# Redesigning a minibinder for a LuxR-type protein

The target is an HTH luxR-type domain-containing protein from Streptomycetaceae.

Target sequence: MGEISLSTNEMSYLGLTEEQEQIYRLCLREPGIGIDGLIEQLRLTPHAAREELGRLRELGLLRGGGTPEQEAGSGTAEEDGLAAADPDVAVARLLDLRLHELHEKLQQVTELQPLVASLRPESAAQQPPTVVGIEQITDPPKIRDRVDDLAFFAREEVSLVEPATALRPEDIEQDRPRVLRCLRRGLSVRTVLVRKALDHAPTVSYLRELESHGARVRLVSHTTAKIQMYDRRTAVVPVHPEDSSRGALFAQESGLVSNILAMFESIWAESDDLGALLGERRSEGENGPSELERMVLRAMCSGGKDEAGARDLGVSVRTYRRYIADLMQLLGAGNRPQAALLARERGWI

Starting binder sequence: MSKEETLDYFAKMINKLLSHYRETGDYGELFENAKRLIVEARNEGIPAEELFDYIRDKFKDEYSDEDMRVVRRVFDDAEEYLRRS

Predicted starting complex, target first:
């Protein structure tokens, strides 16, 4: 049987301590648990439990459980149960907080550059002022040139996070050649957008094109992060989180790059594959039929035998019948005539 | 992207490769990158000779005779290599 590890801290990427994660997970498993239950099951001191509960409430991951003043004066079950925030909401909130913290640290470093420049004439060393490994560029053409350079010289991978729910046509025109060139060179390209982007047809079309050339595309429930990472060595983030046109920070300092990379990996881990999500939406009837589904529907509705329908589609009869069963399940139909009716009511045929 | 914008991109990249070559003297690195760039240009509908002519015209006042000889040489070497492949 071997040893079994019982310790894990999978939410450490999100900034939670092991104890905080254990408390959150327990509240998620046992809605309504009181502080006494937490202390007993997790073997916490009452002080540690109250401290960590306070922090988790501040983060918005837990609700309930009374006030700190009442808890300090009582050892009874005055606390009504604790409620954990939905995991999707909790993860999104923690990622946003982590991004803001990192962004503020980066801005603090760049705000020191004028001081460094004023000190350099007093130093015996005459080195370029890029010692901190962070460069700020506010001129949009220069930002574009620098990103083009990073992409052209990249050797291994590119990782992208985009919080926009709809990519602008001019952004697609500018980004498309850059990303496709990376893909043609065989680089590993990973791209994350928000799920809301599925509602914008030009954005979906662009993402599917990238996927057809080998990009790995995922969607996350929420993010405010905008990240570009080249070869795990250079990170690009906006100076202003809500307006990337107002400047970009180019980070090559190993500690900062590692933090930004960890943030990307956390977002990536919580995201879902584009293909799977498109399959889900089609199963729910939110998109129109695929070309294959349309062909199957036409063949089924023509009144021919399954052998003829399969031949028309260039598939085996077994495969053809599986496609029909999948369509009936998608439409919620109990038989083929009902499937045809429902498809016609939805405008699929 | 317009054809002119595509030409400008590739011309800019060659210029950067040449600048890096001036600093390092590493012709092998220049050659490998130029080969890649010529293939990329072909994939976007730009023959190597059209790109070279564009670079020559765009940078004729900026490039020395030696710069132009290096660019000509690397394009010729890259095209010969790609033809044999």
């Amino acid at each position: 049987m071997g040893e079994i590890s019982l310790s894990t801290n999978e939410m450490s990427y999100l900034g939670l301590t092991e104890e905080q994660e254990q408390i959150y997970r327990l509240c998620l498993r046992e809605p309504g648990i009181g502080i006494d239950g937490l202390i007993e099951q997790l073997r916490l001191t009452p002080h540690a439990a109250r401290e960590e509960l306070g922090r988790l409430r501040e983060l918005g991951l837990l609700r309930g459980g009374g006030t700190p003043e009442q808890e300090a004066g009582s050892g009874t079950a005055e606390e009504d149960g604790l409620a954990a925030a939905d995991p999707d909401v909790a993860v999104a909130r923690l990622l946003d907080l982590r991004l803001h913290e990192l962004h503020e640290k980066l801005q603090q470093v760049t705000e020191l550059q004028p001081l460094v420049a004023s000190l350099r004439p007093e130093s015996a060393a005459q080195q370029p002022p890029t010692v901190v490994g962070i460069e700020q560029i506010t001129d949009p053409p220069k930002i574009r040139d620098r990103v083009d350079d990073l992409a052209f010289f990249a050797r291994e991978e590119v990782s992208l996070v985009e919080p926009a729910t709809a990519l602008r046509p001019e952004d697609i025109e500018q980004d498309r050649p850059r990303v496709l060139r990376c893909l043609r060179r065989g680089l590993s390209v990973r791209t994350v957008l928000v799920r809301k982007a599925l509602d914008h047809a030009p954005t979906v079309s662009y993402l599917r094109e990238l996927e057809s050339h080998g990009a790995r595309v995922r969607l996350v429930s929420h993010t405010t992060a905008k990240i570009q990472m080249y070869d795990r060595r250079t990170a690009v983030v906006p100076v202003h989180p809500e307006d990337s046109s107002r400047g970009a920070l180019f980070a090559q300092e190993s500690g900062l790059v590692s933090n930004i990379l960890a943030m990307f990996e956390s977002i990536w881990a919580e995201s879902d594959d584009l293909g799977a999500l498109l399959g889900e939406r089609r199963s729910e009837g939110e998109n129109g039929p695929s070309e294959l589904e349309r062909m199957v529907l036409r063949a089924m509705c023509s009144g021919g035998k399954d052998e003829a329908g399969a031949r028309d589609l260039g598939v085996s009869v077994r495969t053809y019948r599986r496609y029909i069963a999948d369509l009936m399940q998608l439409l919620g139909a109990g038989n083929r005539p009902q499937a045809a009716l429902l498809a016609r009511e939805r405008g699929w045929i | 992207m317009s054809k002119e914008e595509t030409l400008d991109y590739f011309a800019k990249m060659i210029n950067k490769l040449l600048s890096h070559y001036r600093e390092t003297g590493d012709y092998g690195e220049l050659f490998e990158n130029a080969k890649r760039l010529i293939v990329e240009a072909r994939n976007e509908g730009i023959p190597a000779e059209e790109l070279f002519d564009y670079i020559r015209d765009k940078f004729k006042d900026e490039y020395s005779d030696e710069d132009m000889r290096v660019v000509r040489r690397v394009f010729d070497d890259a095209e010969e290599y790609l033809r044999r492949s």

All structures and changes in binding described here are computed, not measured.

## K16R/R36Q

What happens with arginine at binder position 16 and glutamine at 36? The variant is less likely to bind, by the model, and has no reliable pose. In the starting design, K16 on helix 1 forms a salt bridge with target D149. R36 on helix 2 lies against target F152 and R185 and hydrogen-bonds to the F152 backbone. Either replacement could be responsible.

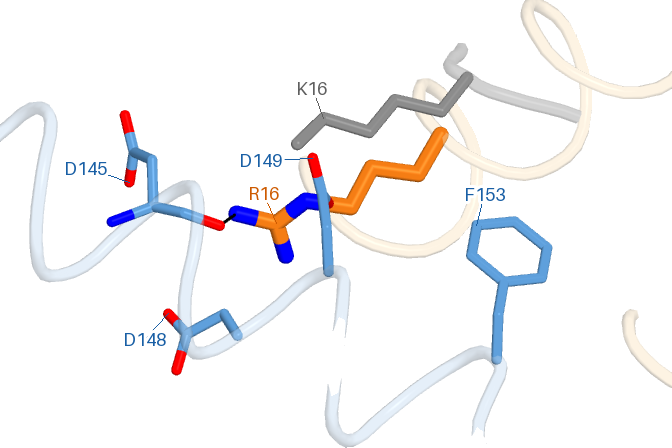
K16R near target D145, D148, D149 and F153, with the old side chain gray, the new one orange and target residues blue. The close-ups each come from a single predicted structure, whose polar contacts are dashed; only those that persist from model to model count as bonds in the text.

## R36Y

How does tyrosine fare at 36? The modelled interaction gets much weaker, leaving no dependable pose. Tyrosine removes a like charge beside target R185, but its rigid ring may be unable to reproduce arginine's backbone hydrogen bond.

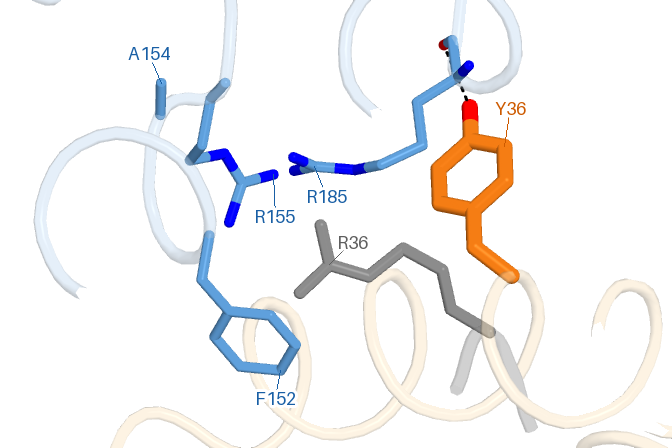
R36Y with target F152, A154, R155 and R185.

## M13R/N43Q

What about arginine at 13 on helix 1 and glutamine at 43 on helix 2? The pair is expected to help greatly, and this variant becomes the parent. M13 rested against target F152. R13 keeps that contact and adds salt bridges to target D145 and D149, suiting a site where a ring adjoins acidic residues. The longer Q43 hydrogen-bonds to target R184, which N43 only grazed.

Elsewhere, binder K16 gains contact with target F153, while binder K12 loses its bridge to target D148. The replacements share the credit, since neither is tested alone.

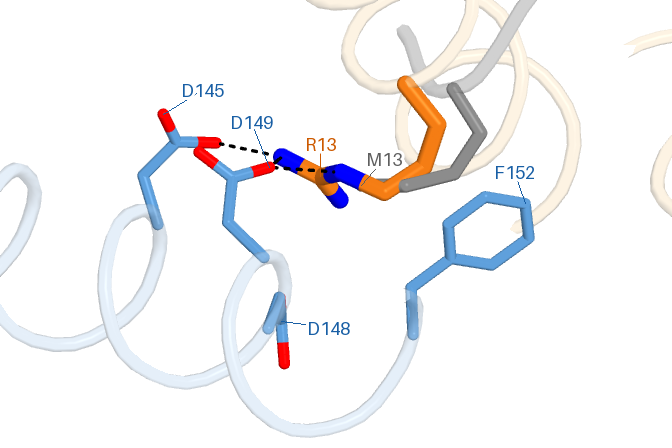
M13R with target D145, D148, D149 and F152.

## R36K

Can lysine stand in for arginine at 36? By the model, binding becomes far less likely, with no trustworthy pose. Positive charge alone appears insufficient: arginine's longer reach and flat, hydrogen-bonding tip may be what suit target F152.

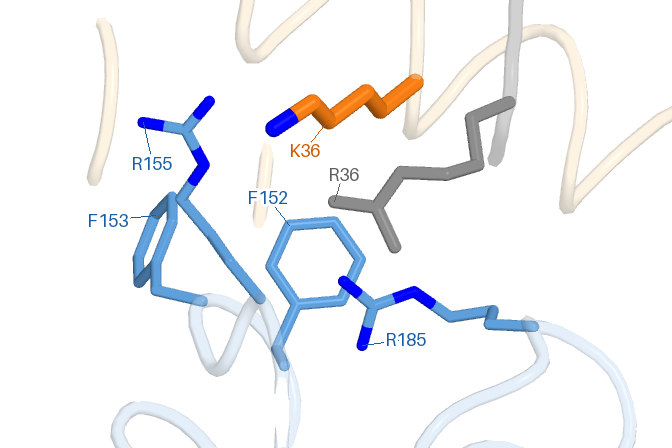
R36K with target F152, F153, R155 and R185.

## Y9K/E40Q

What do lysine at 9 and glutamine at 40 do? They are expected to hurt badly, and the pose is uncertain. The parent's Y9, on helix 1, leans on target D148 and R181, while E40, on helix 2, pairs with target R185. Losing the ring, the negative charge or both could explain the result.

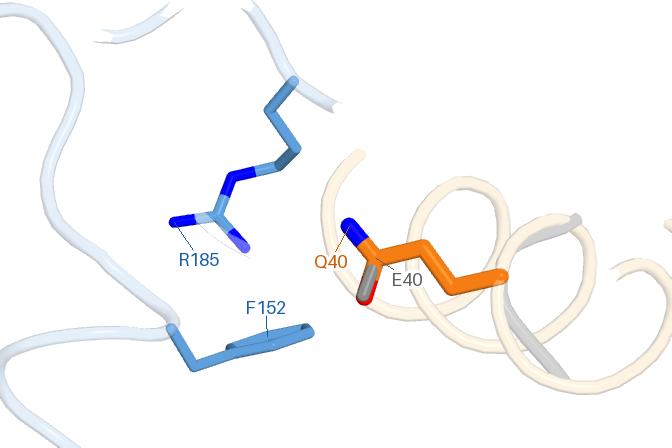
E40Q overlaid on the parent's pose, with target F152 and R185.

## F10R/E44I

How about arginine at 10 and isoleucine at 44? The modelled interaction weakens sharply, and no clear pose emerges. Binder F10 only brushes target R181, but binder E44, on helix 2, forms salt bridges with target R181 and R184. Isoleucine cannot make these, and the new arginine may also repel R181.

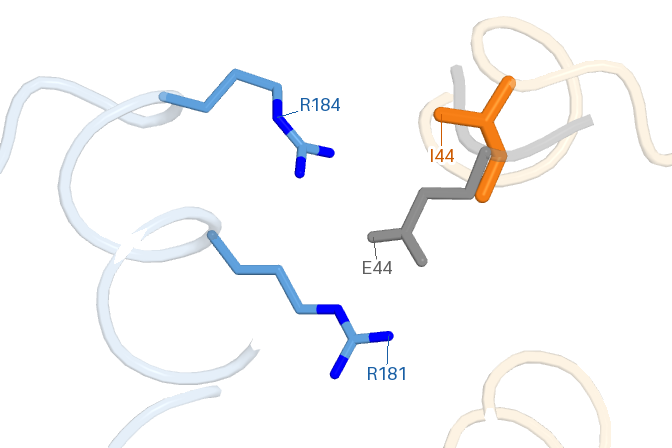
E44I overlaid on the parent's pose, with target R181 and R184.

## R13S/E40R

What follows from serine at 13 and arginine at 40? The variant is much less likely to bind, by the model, and cannot be placed reliably. Serine lacks the length and charge with which R13 engages target D145 and D149. Position 40 now presents a positive charge to target R185. Either could be costly.

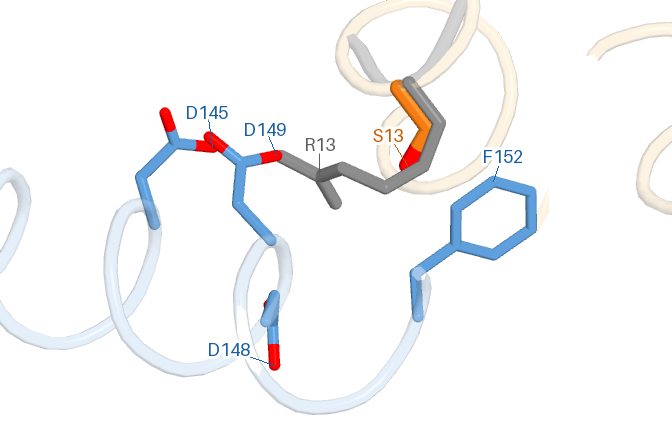
R13S overlaid on the parent's pose, with target D145, D148, D149 and F152.

## K16Y/Q43N

What if 16 becomes tyrosine and 43 returns to asparagine? Predicted binding is about the same, and the parent stays. Y16 lies against target D149 and F153 as lysine did, without placing a like charge near target R146. N43 loses the hydrogen bond to target R184, while binder Y9 and E40 gain contact with target F152, and binder N33 with F153. These positions may be tolerant, or gains may offset losses.

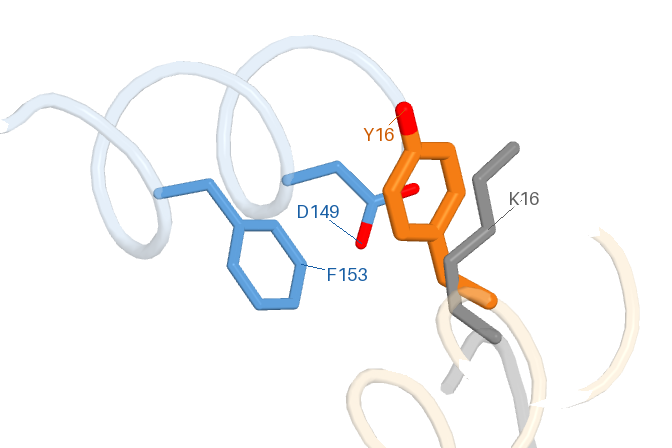
K16Y with target D149 and F153.

## K12F

How does phenylalanine do at 12, on helix 1? It is expected to hurt severely, and no convincing pose remains. The parent's K12 has only marginal contact with target D145, so contacts hardly explain this. Perhaps the acidic surface favors a nearby positive charge over a bulky nonpolar ring.

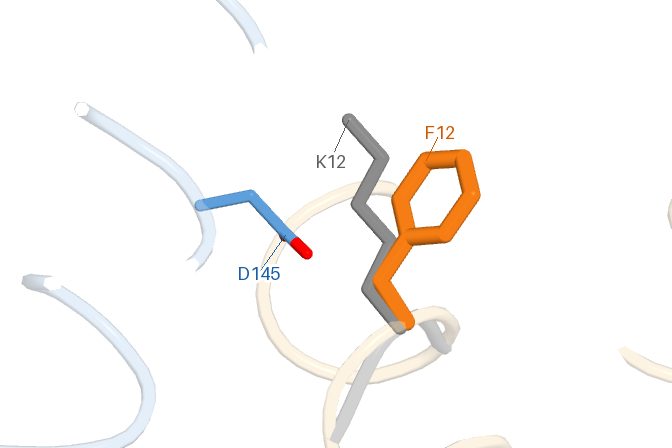
K12F overlaid on the parent's pose, with target D145.

## M1L/F10I

What comes of leucine at the binder's N-terminus and isoleucine at 10? The modelled interaction gets weaker. L1 touches target P177 as methionine did, while I10 makes no steady contact where F10 grazed target R181. Binder E40 gains a salt bridge to R181 but stops packing against target R185. Binder R13 loses contact with target D148, and binder R36 loses its backbone hydrogen bond. The cost may lie in these indirect shifts.

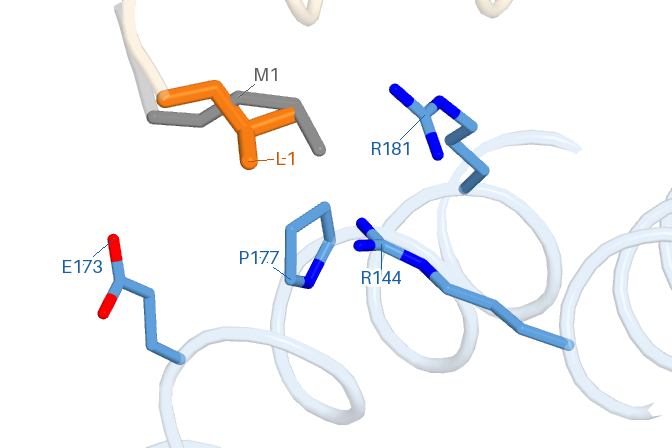
M1L with target R144, E173, P177 and R181.

## Y9K/E44Q

What if lysine at 9 is paired with glutamine at 44? Binding is far less likely, by the model, with no settled pose. The ring against target D148 and R181 is gone, and neutral glutamine cannot form E44's salt bridges with target R181 and R184. Their separate effects remain unknown.

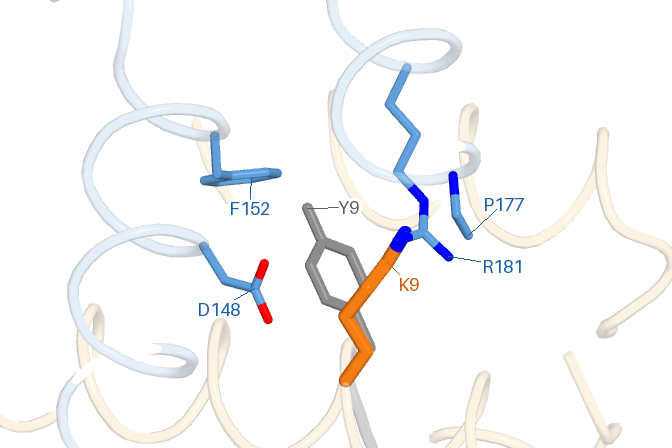
Y9K overlaid on the parent's pose, with target D148, F152, P177 and R181.

## Y9W

How does a larger ring fare at 9? The modelled interaction becomes much weaker, and the pose is unreliable. Aromatic character alone seems not to be enough. Together with the lysine variants, this suggests that tyrosine's particular shape or hydroxyl suits the space by target D148 and R181.

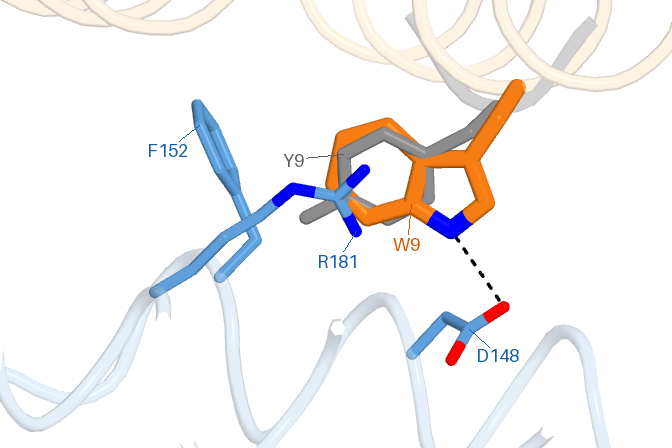
Y9W with target D148, F152 and R181.

## R13F/R36Y

What happens with rings at both 13 and 36? They are expected to hurt greatly, leaving the pose unresolved. Phenylalanine cannot form R13's salt bridges with target D145 and D149. However, R36Y already carries a large predicted cost at target F152, so this says little about F13 itself.

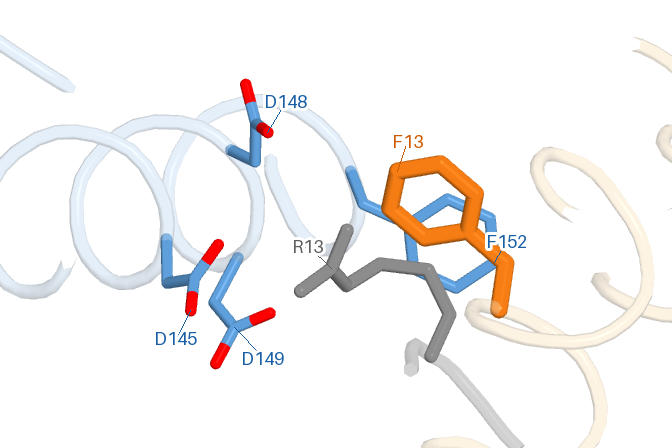
R13F with target D145, D148, D149 and F152.

## R13D/L17F

What about aspartate at 13 and phenylalanine at 17, both on helix 1? The model finds binding much less likely and gives no credible pose. Aspartate probably repels the target aspartates that R13 paired with. Phenylalanine may also crowd target F153, which the parent's L17 rests against.

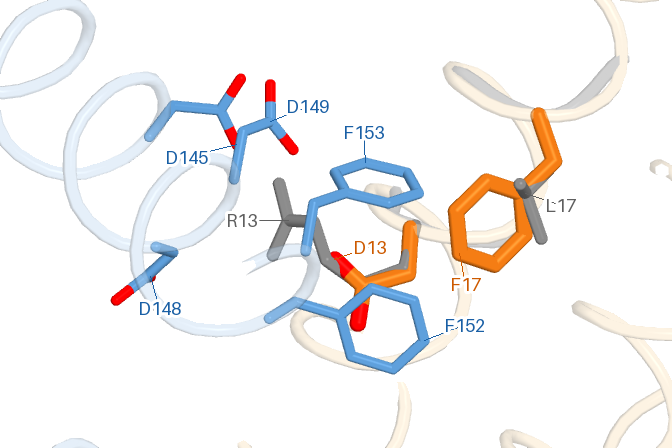
R13D/L17F overlaid on the parent's pose, with target D145, D148, D149, F152 and F153.

## H20M

How does methionine do at 20, farther along helix 1? The modelled interaction gets stronger, and this variant becomes the parent. H20 had no lasting contact with the target, whereas M20 settles against target F153. A flexible nonpolar side chain suits that ring and probably extends the hydrophobic contact made by binder L17.

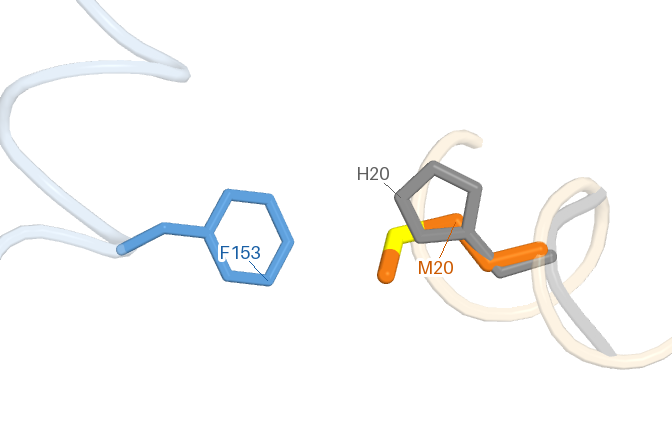
H20M with target F153.

## R36M

And methionine at 36? It is expected to hurt substantially, so the parent stays. M36 still lies against target F152 and R185, but the backbone hydrogen bond disappears. Binder L17 and N33 gain contact with F152, and N33 hydrogen-bonds to target R155. Meanwhile, binder K12, K16 and E40 lose packing against target D145, D149 and R185, respectively. As with the other replacements here, arginine's combination of reach and hydrogen bonding seems hard to match.

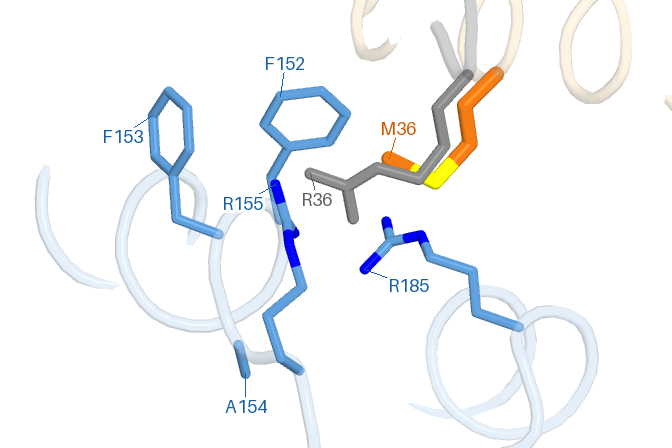
R36M with target F152, F153, A154, R155 and R185.

## What this target wants from a binder

The best design carries M13R/H20M/N43Q. It has a confidently modelled interface and is far more likely to bind than the start, by the model.

Final binder sequence: MSKEETLDYFAKRINKLLSMYRETGDYGELFENAKRLIVEARQEGIPAEELFDYIRDKFKDEYSDEDMRVVRRVFDDAEEYLRRS

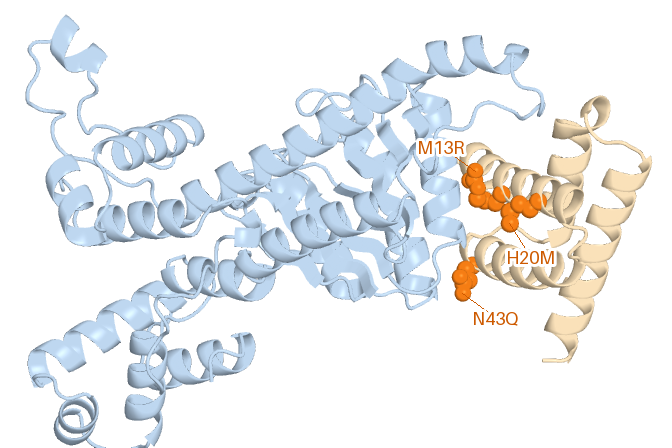
The final complex, with the target pale blue, the binder pale orange and side chains that differ from the start as orange spheres.

The predictions favor positive side chains on helix 1 facing the target's aspartates. In the final design, binder K12 pairs with D145, and binder R13 with D148 and D149. Target F152 and F153 suit nonpolar contact, supplied by binder L17, M20 and L37 and the stems of R13 and K16.

On helix 2, the predictions favor arginine at 36, bonded to the target's F152 backbone despite the like charge nearby. Binder E40 and E44 complement target R181, R184 and R185, with Q43 also reaching R184, though these residues are tested only in combinations.

Binder positions 16 and 43 may allow some variation. The predictions argue against replacing R36, putting tryptophan in place of Y9 or phenylalanine in place of K12, and, less conclusively, removing or reversing the charges at 13, 40 and 44.